# Designing a nanobody against a DUF1330 domain-containing protein

Target, from Gammaproteobacteria: MKAYLVLDFEITNLPAFMEYVEKIPEYLRKHAGRYLVEGVTPEILEGDWEPKTIVILEFETQDNSNNFLSDPEVKQLFSIRHKNTNSNLIKVSGGSWRDELSSN

Starting nanobody, numbered sequentially along the chain: EVQLVESGGGLVQTGDSLRLSCAASGSDAMINPIAWFRQAPGKQRELVARVFLFGSTDYADFAKVRFTISRDTAKQTVYLQMSSLRPEDTAVYYCAVFIRGRDYWGQGTQVTVSS

Predicted starting complex, target first:
Amino acid sequence: MKAYLVLDFEITNLPAFMEYVEKIPEYLRKHAGRYLVEGVTPEILEGDWEPKTIVILEFETQDNSNNFLSDPEVKQLFSIRHKNTNSNLIKVSGGSWRDELSSN
Amino acid sequence: EVQLVESGGGLVQTGDSLRLSCAASGSDAMINPIAWFRQAPGKQRELVARVFLFGSTDYADFAKVRFTISRDTAKQTVYLQMSSLRPEDTAVYYCAVFIRGRDYWGQGTQVTVSS
Repeated sequence: MKAYLVLDFEITNLPAFMEYVEKIPEYLRKHAGRYLVEGVTPEILEGDWEPKTIVILEFETQDNSNNFLSDPEVKQLFSIRHKNTNSNLIKVSGGSWRDELSSN
Repeated sequence: EVQLVESGGGLVQTGDSLRLSCAASGSDAMINPIAWFRQAPGKQRELVARVFLFGSTDYADFAKVRFTISRDTAKQTVYLQMSSLRPEDTAVYYCAVFIRGRDYWGQGTQVTVSS
């Protein structure tokens, strides 16, 4: 079952944040992850949530995403993001009941 | 609020190189993916190359070998380095960004490649 990380951030110090931008993609690849959405300003369709920039990461397995989040180098890079953005990060599992039903 | 201004077009000869610049105003423009498109007379506008915030790039098949897209965030500029130009590359080149479900386009810069 694939795993997805959804990141919403607002940059508070762009020059300092660029170190994270430049270095994090290699660790995504190391842990079998990829960008589905690689930094876009969302269109707000409903509700009170006002995200600023959205990133969506896809990992082939739950273990891949757990290993990414546990990697000491990733934690160091996340620290740079935390200092230089206001950000929120969540993890969700992939898959749909409809997809499982239709594959039968 | 978002404005894109292309520059660097002109008349060149087959085999020449040319660098196009896209000056983007507004911080949202530089965070979002920025693309180069081109349109020859009587043809549909086509993607040339696109660059994403974290460094991913997309190229059309005709551009993969001969063209390079790059971004300089500090200068708020995206470049298209074109090499080994051919008459078939003659077109108006546009930069574009897609923000909140809307396209923003520059006015275009003409590139003409003579035999």

Every structure and outcome here is a computed prediction, not an experimental result.

## Candidate 1

With phenylalanine 52 to leucine, leucine 53 to proline and serine 56 to glycine, does the nanobody retain, exceed or fall short of its starting binding?

Result: It is predicted to fall far short, with no reliable pose. In the starting CDR2 loop, Phe52 packs against target Glu38 and Ser56 hydrogen-bonds to it. Glycine has no hydroxyl to offer, and proline may distort the loop.

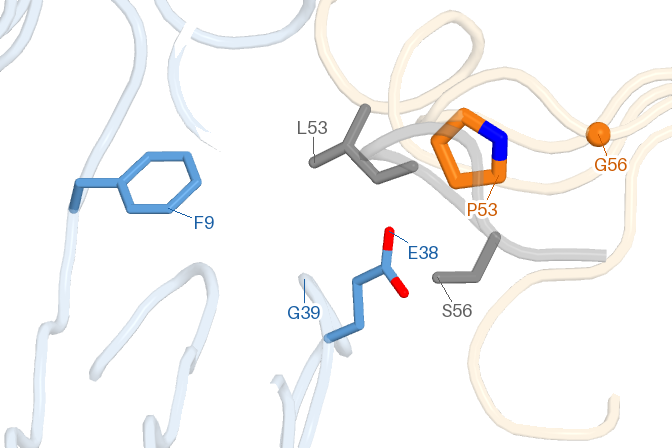
Leucine 53 to proline and serine 56 to glycine near target Phe9 and Glu38, with old side chains gray, new ones orange and target residues blue. Dashes in these pictures mark polar contacts in a single prediction; the description keeps to bonds found in a majority of the models.

## Candidate 2

How do aspartate 28 to glutamate, phenylalanine 52 to valine, leucine 53 to histidine and glycine 55 to tyrosine change affinity?

Result: They probably lower it greatly, and no convincing complex forms. Valine may be too small to replace Phe52 against target Glu38, and histidine brings polarity near target Phe9 and Val21. No single mutation can be blamed.

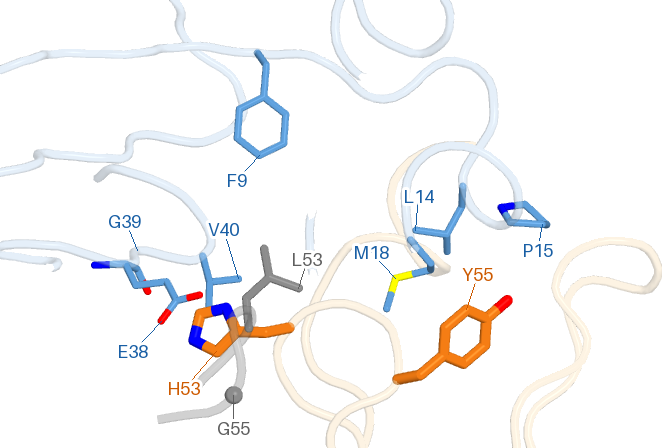
Leucine 53 to histidine and glycine 55 to tyrosine, with target Phe9, Met18 and Glu38.

## Candidate 3

Do asparagine 32 to leucine, isoleucine 34 to methionine and leucine 53 to methionine compromise binding?

Result: No, they are predicted to strengthen it, and all three carry forward. Leu53 only grazed the target, whereas the longer, flexible Met53 packs against target Phe9, Gly39 and Thr53. That may outweigh losing Asn32's hydrogen bonds to target Thr41 and Pro33's packing against target Val40. Binder position 34 makes no lasting contact either way.

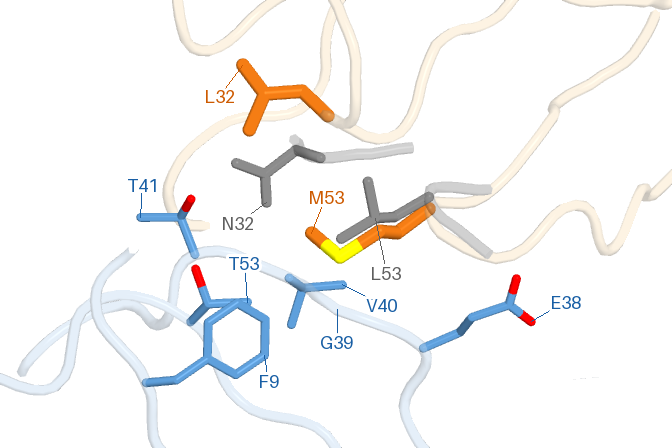
Leucine 53 to methionine and asparagine 32 to leucine, with target Phe9, Thr41 and Thr53.

## Candidate 4

Does a variant with phenylalanine 54 to leucine and serine 56 to tyrosine match the best design so far?

Result: Its predicted binding falls far short, without a dependable pose. Binder Phe54 sits against target Tyr20, Val21, Ile24, Pro25, Tyr35, Glu38 and Val55, a largely hydrophobic pocket. Leucine probably underfills it, while tyrosine is unlikely to reproduce Ser56's short reach to target Glu38.

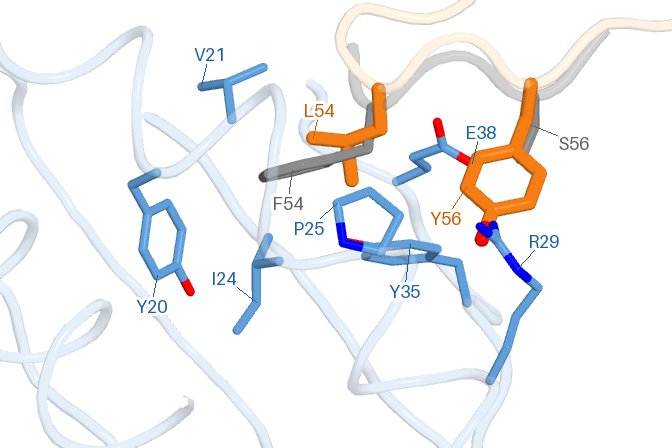
Phenylalanine 54 to leucine and serine 56 to tyrosine, laid onto the earlier pose by target Tyr35 and Glu38.

## Candidate 5

What do methionine 53 to arginine and phenylalanine 54 to proline do to affinity?

Result: They probably cut it sharply, leaving the pose uncertain. Arginine puts a charge where Met53 met target Phe9. Proline lacks both Phe54's aromatic ring and the backbone NH that can bond to target Glu38.

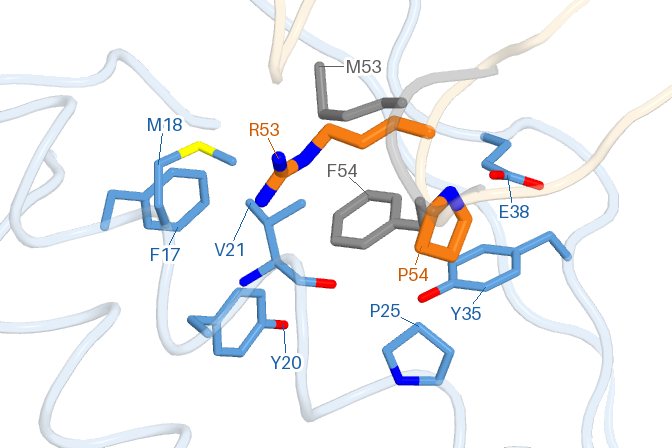
Phenylalanine 54 to proline and methionine 53 to arginine, overlaid on the earlier pose near target Val21 and Glu38.

## Candidate 6

Is binding compromised by phenylalanine 54 to isoleucine, serine 56 to asparagine, arginine 100 to lysine and glycine 101 to serine?

Result: Yes, severely in the prediction, which finds no clear pose. Isoleucine is hydrophobic but may fit Phe54's pocket poorly. The CDR3 mutations could also disturb binder Arg100's packing and backbone hydrogen bond with target Thr41.

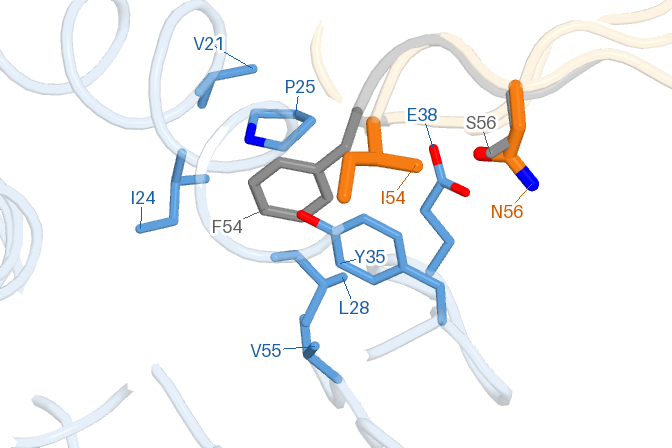
Phenylalanine 54 to isoleucine and serine 56 to asparagine, placed on the earlier pose beside target Ile24 and Glu38.

## Candidate 7

With phenylalanine 54 to tyrosine, glycine 55 to serine, arginine 100 to leucine and glycine 101 to alanine, is binding retained, exceeded or reduced?

Result: It is predicted to drop steeply, with no settled pose. Tyrosine keeps Phe54's ring, but the pocket may not accommodate a hydroxyl. The other mutations alter binder residues touching target Glu38 and Thr41, so the cause is unresolved.

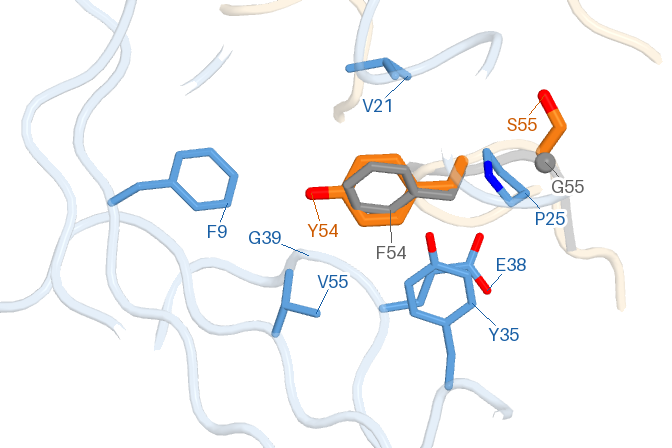
Phenylalanine 54 to tyrosine and glycine 55 to serine, laid onto the earlier pose near target Tyr35 and Glu38.

## Candidate 8

How do phenylalanine 54 to leucine, serine 56 to glycine and glycine 101 to serine affect affinity?

Result: They probably lower it greatly, and the pose is unreliable. Losing both Phe54's ring and Ser56's hydroxyl plausibly weakens the pocket packing and the hold on target Glu38 together.

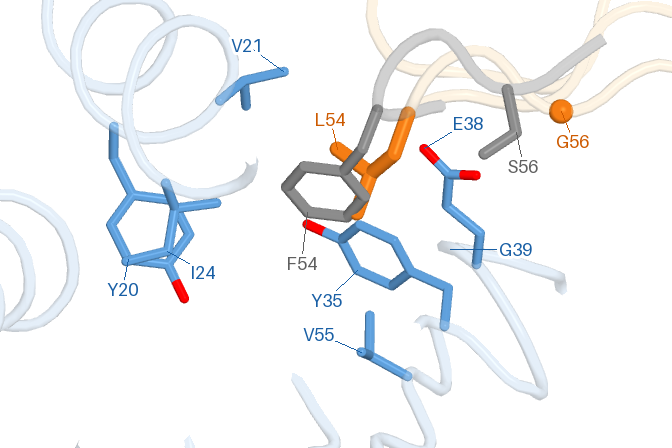
Phenylalanine 54 to leucine and serine 56 to glycine, with target Tyr20, Tyr35 and Glu38.

## Candidate 9

Do methionine 53 to proline, phenylalanine 54 to tyrosine and serine 56 to asparagine compromise binding?

Result: Yes, predicted binding is far weaker, with no trustworthy pose. Proline gives up Met53's reach to target Phe9 and may bend the backbone that presents binder residues 54 and 56 to target Glu38.

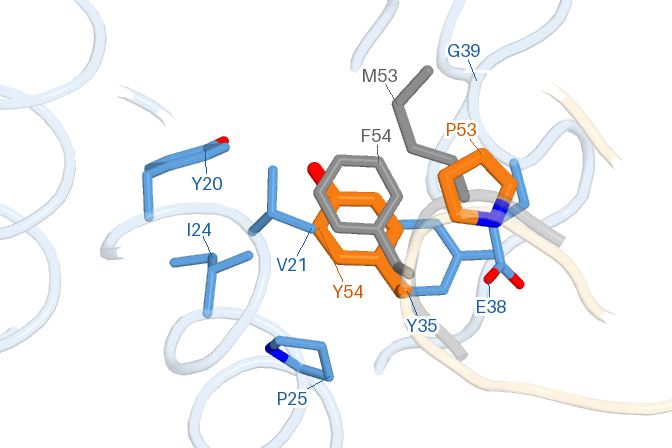
Phenylalanine 54 to tyrosine and methionine 53 to proline, overlaid on the earlier pose by target Glu38 and Gly39.

## Candidate 10

Does a variant with leucine 32 to arginine, phenylalanine 54 to leucine and glycine 55 to arginine retain the binding of the best design so far?

Result: It is expected to fall far short, and no firm pose emerges. Binder Leu32 only brushed target Thr41, and Gly55 bonded through its backbone, so the smaller side chain in Phe54's pocket is a likely culprit.

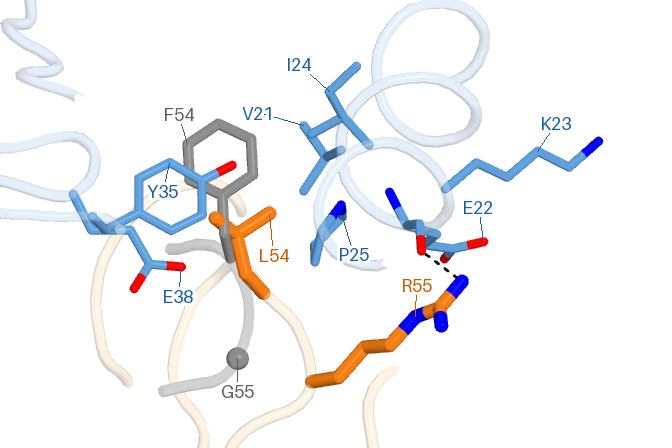
Phenylalanine 54 to leucine and glycine 55 to arginine, with target Val21, Glu22 and Glu38.

## Candidate 11

How do proline 33 to valine and glycine 101 to asparagine change affinity?

Result: They probably lower it greatly, with no credible pose. The contacts don't explain this, since binder Pro33 only skims target Gly39 and Val40, and Gly101 skims target Thr41. Both may help shape their loops.

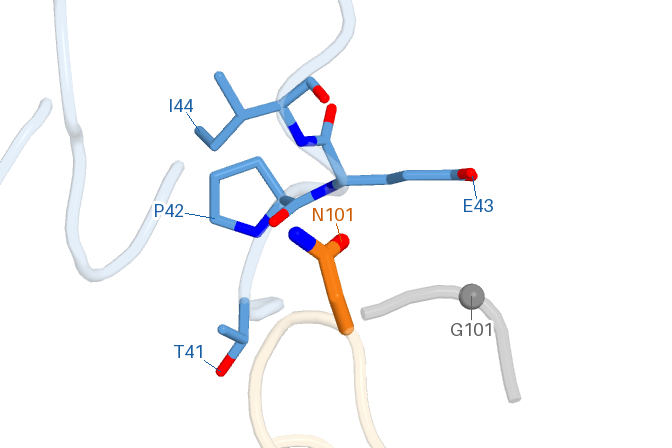
Glycine 101 to asparagine, placed on the earlier pose near target Thr41 and Glu43.

## Candidate 12

Do proline 33 to asparagine and methionine 53 to valine compromise binding?

Result: Yes, predicted binding weakens, and the pose shifts. The shorter Val53 packs against target Gly39 and forms a backbone bond with target Glu38, but no longer packs against target Phe9 or Thr53. Binder Arg100 loses its backbone bond to target Thr41. New CDR1 packing on target Ile11, Leu14 and Met18 apparently cannot compensate.

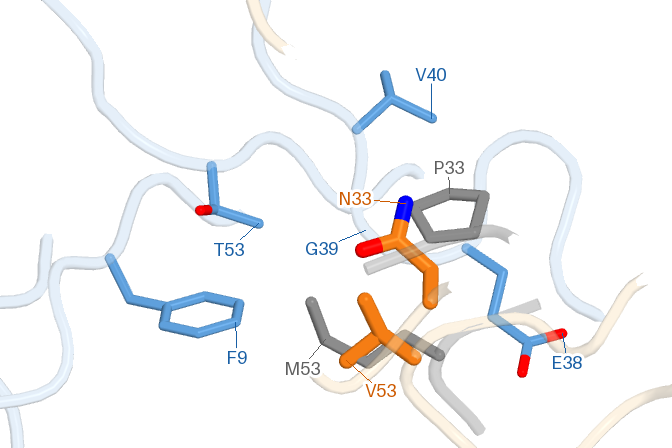
Methionine 53 to valine and proline 33 to asparagine, with target Phe9, Gly39 and Thr53.

## Candidate 13

With aspartate 28 to isoleucine, isoleucine 31 to leucine, phenylalanine 98 to glutamate and aspartate 103 to tyrosine, is binding retained, exceeded or reduced?

Result: It is predicted to exceed that of the best design so far, and all four carry forward. In CDR1, Leu31 keeps Ile31's packing against target Leu14 and Met18 while trading target Ile11 for Phe17, perhaps a better hydrophobic fit. Binder Glu98 lightly touches target Thr41, while Ile28 and Tyr103 make no persistent contact. The credit cannot be divided.

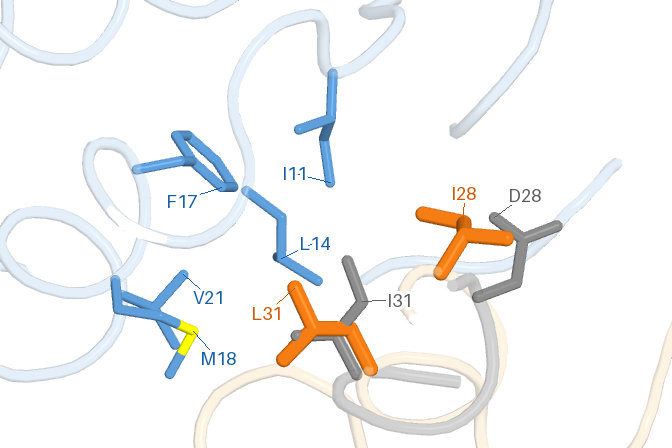
Isoleucine 31 to leucine and aspartate 28 to isoleucine, with target Leu14, Phe17 and Met18.

## Candidate 14

What do leucine 31 to lysine, phenylalanine 52 to serine and phenylalanine 54 to leucine do to affinity?

Result: They probably cut it sharply, leaving no reliable pose. Lysine brings charge to the hydrophobic patch Leu31 covered, and CDR2 loses both rings that packed against target Glu38.

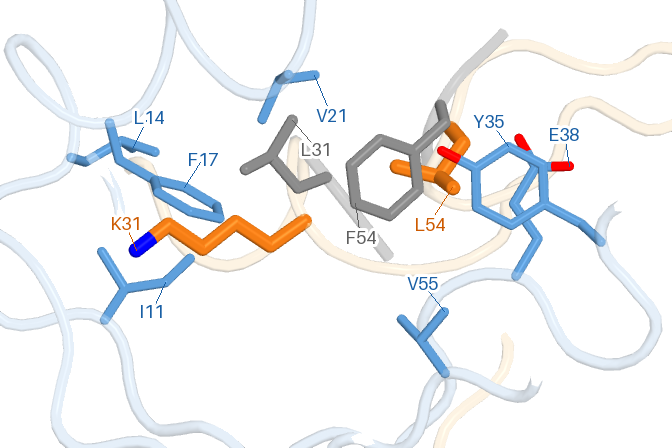
Phenylalanine 54 to leucine and leucine 31 to lysine, laid onto the earlier pose by target Leu14 and Tyr35.

## Candidate 15

Is binding compromised by leucine 32 to methionine, proline 33 to glycine, phenylalanine 54 to lysine and serine 56 to glutamate?

Result: Yes, severely in the prediction, and the pose is uncertain. Binder Lys54 would bury a charge in the hydrophobic pocket, and Glu56 could repel target Glu38, which Ser56 bonded to.

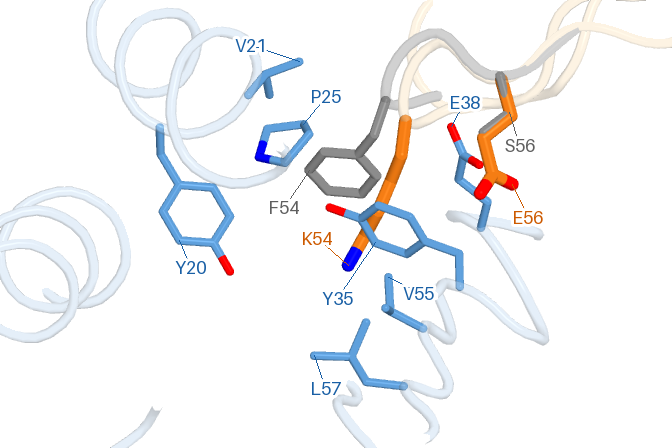
Phenylalanine 54 to lysine and serine 56 to glutamate, overlaid on the earlier pose near target Tyr35 and Glu38.

## Candidate 16

Does a variant with serine 27 to threonine and serine 56 to arginine match the best design so far?

Result: Its predicted binding falls short. Binder Arg56 keeps the backbone hydrogen bond to target Glu38 but loses serine's side-chain bond, while Thr27 gains only a light touch on target Leu14. Hydroxyl placement seems to matter more here than opposite charge.

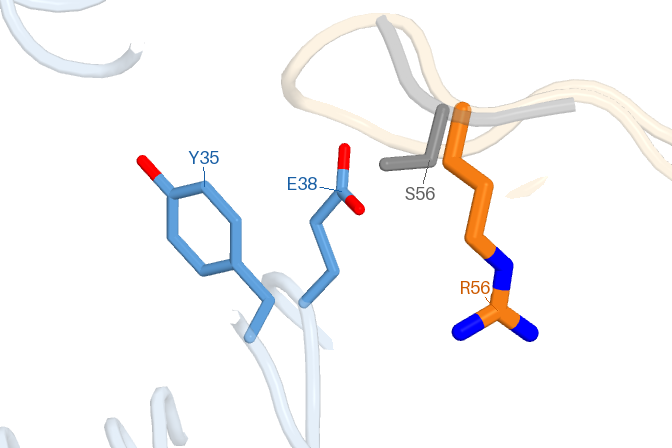
Serine 56 to arginine, with target Tyr35 and Glu38.

## Candidate 17

How do phenylalanine 52 to tyrosine, phenylalanine 54 to asparagine and serine 56 to threonine change affinity?

Result: They probably lower it greatly, with no convincing pose. The mutations at binder positions 52 and 56 are conservative, which points toward small, polar asparagine being a poor substitute in Phe54's pocket.

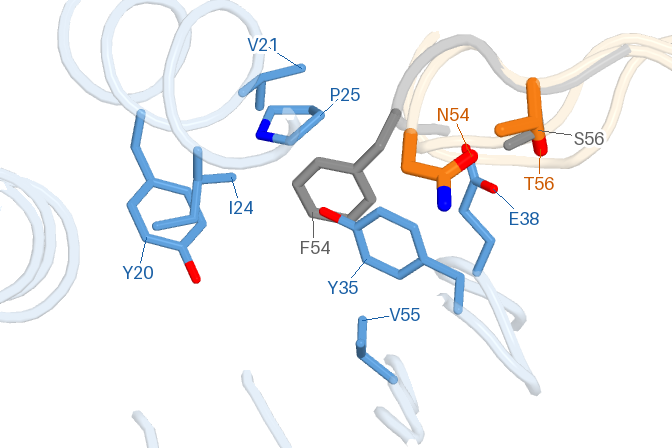
Phenylalanine 54 to asparagine and serine 56 to threonine, placed on the earlier pose by target Val21 and Glu38.

## Candidate 18

Do methionine 30 to phenylalanine and glycine 55 to tyrosine compromise binding?

Result: No, they are predicted to strengthen it, and both carry forward. Binder Phe30 packs against target Leu14, where Met30 had no lasting contact. Tyr55 keeps glycine's backbone bond to target Glu38 and adds packing against target Glu22. These gains seem to outweigh losing Leu31's packing against target Leu14 and Phe17 and a backbone bond from Met53 to target Glu38. Tyr55 also appeared in candidate 2, so the accompanying residues evidently matter.

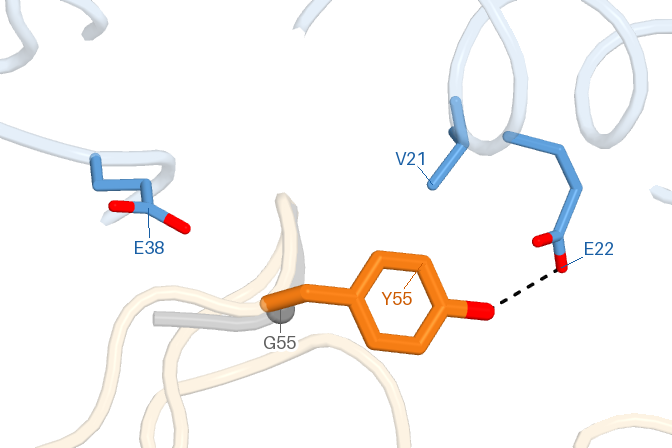
Glycine 55 to tyrosine, with target Val21, Glu22 and Glu38.

## Candidate 19

With serine 27 to glutamate, phenylalanine 30 to methionine, proline 33 to isoleucine and phenylalanine 54 to aspartate, is binding retained, exceeded or reduced?

Result: It is predicted to drop steeply, without a dependable pose. Binder Asp54 would put a negative charge in the hydrophobic pocket beside target Glu38, and the ring that covered target Leu14 is gone.

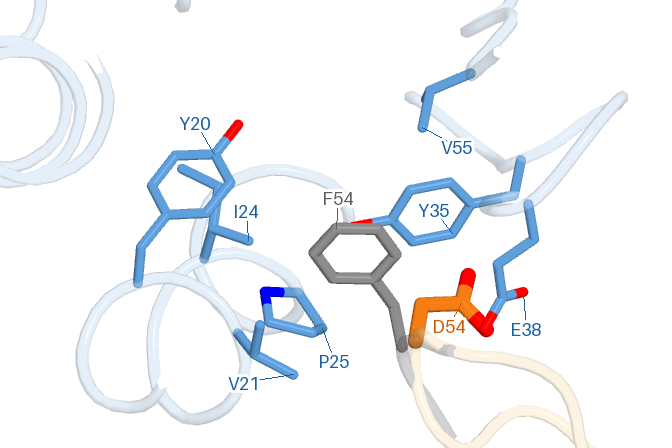
Phenylalanine 54 to aspartate, laid onto the earlier pose among target Tyr20, Tyr35 and Glu38.

## What this target wants

The best design overall is candidate 18, which includes the mutations of candidates 3 and 13. It is predicted to bind far better than the start, with a confidently modelled interface.

Final sequence: EVQLVESGGGLVQTGDSLRLSCAASGSIAFLLPMAWFRQAPGKQRELVARVFMFYSTDYADFAKVRFTISRDTAKQTVYLQMSSLRPEDTAVYYCAVEIRGRYYWGQGTQVTVSS

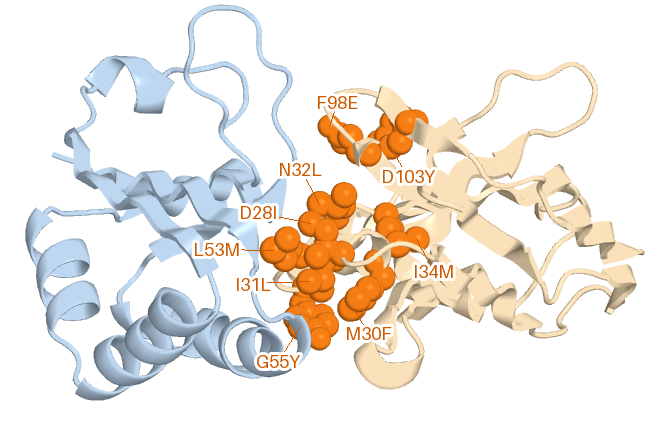
The final complex, with the target pale blue, the binder pale orange and side chains that differ from the start as orange spheres.

The predictions favor a CDR2 built around Phe54, in the pocket lined by target Tyr20, Val21, Ile24, Tyr35 and Val55. Every candidate replacing it fares far worse, though always alongside other mutations. Target Glu38 takes backbone hydrogen bonds from binder residues 54 to 56, another bond from Ser56's small hydroxyl side chain, and packing from Phe52's ring. Flexible, nonpolar Met53 reaches target Phe9, and aromatic Tyr55 covers target Glu22.

In CDR1, the predictions favor hydrophobic side chains: Ile28, Phe30, Leu31 and Pro33 meet target Ile11, Leu14, Met18 and Val40, respectively. In CDR3, Ile99 and Arg100 pack against target Thr41, with Arg100 adding a backbone bond and extending to target Pro42 and Glu43.

The predictions argue against charge at binder positions 31, 53 and 54, proline within this stretch of CDR2, and replacing Pro33, Phe52, Ser56 or Gly101, although none of these changes is tested alone.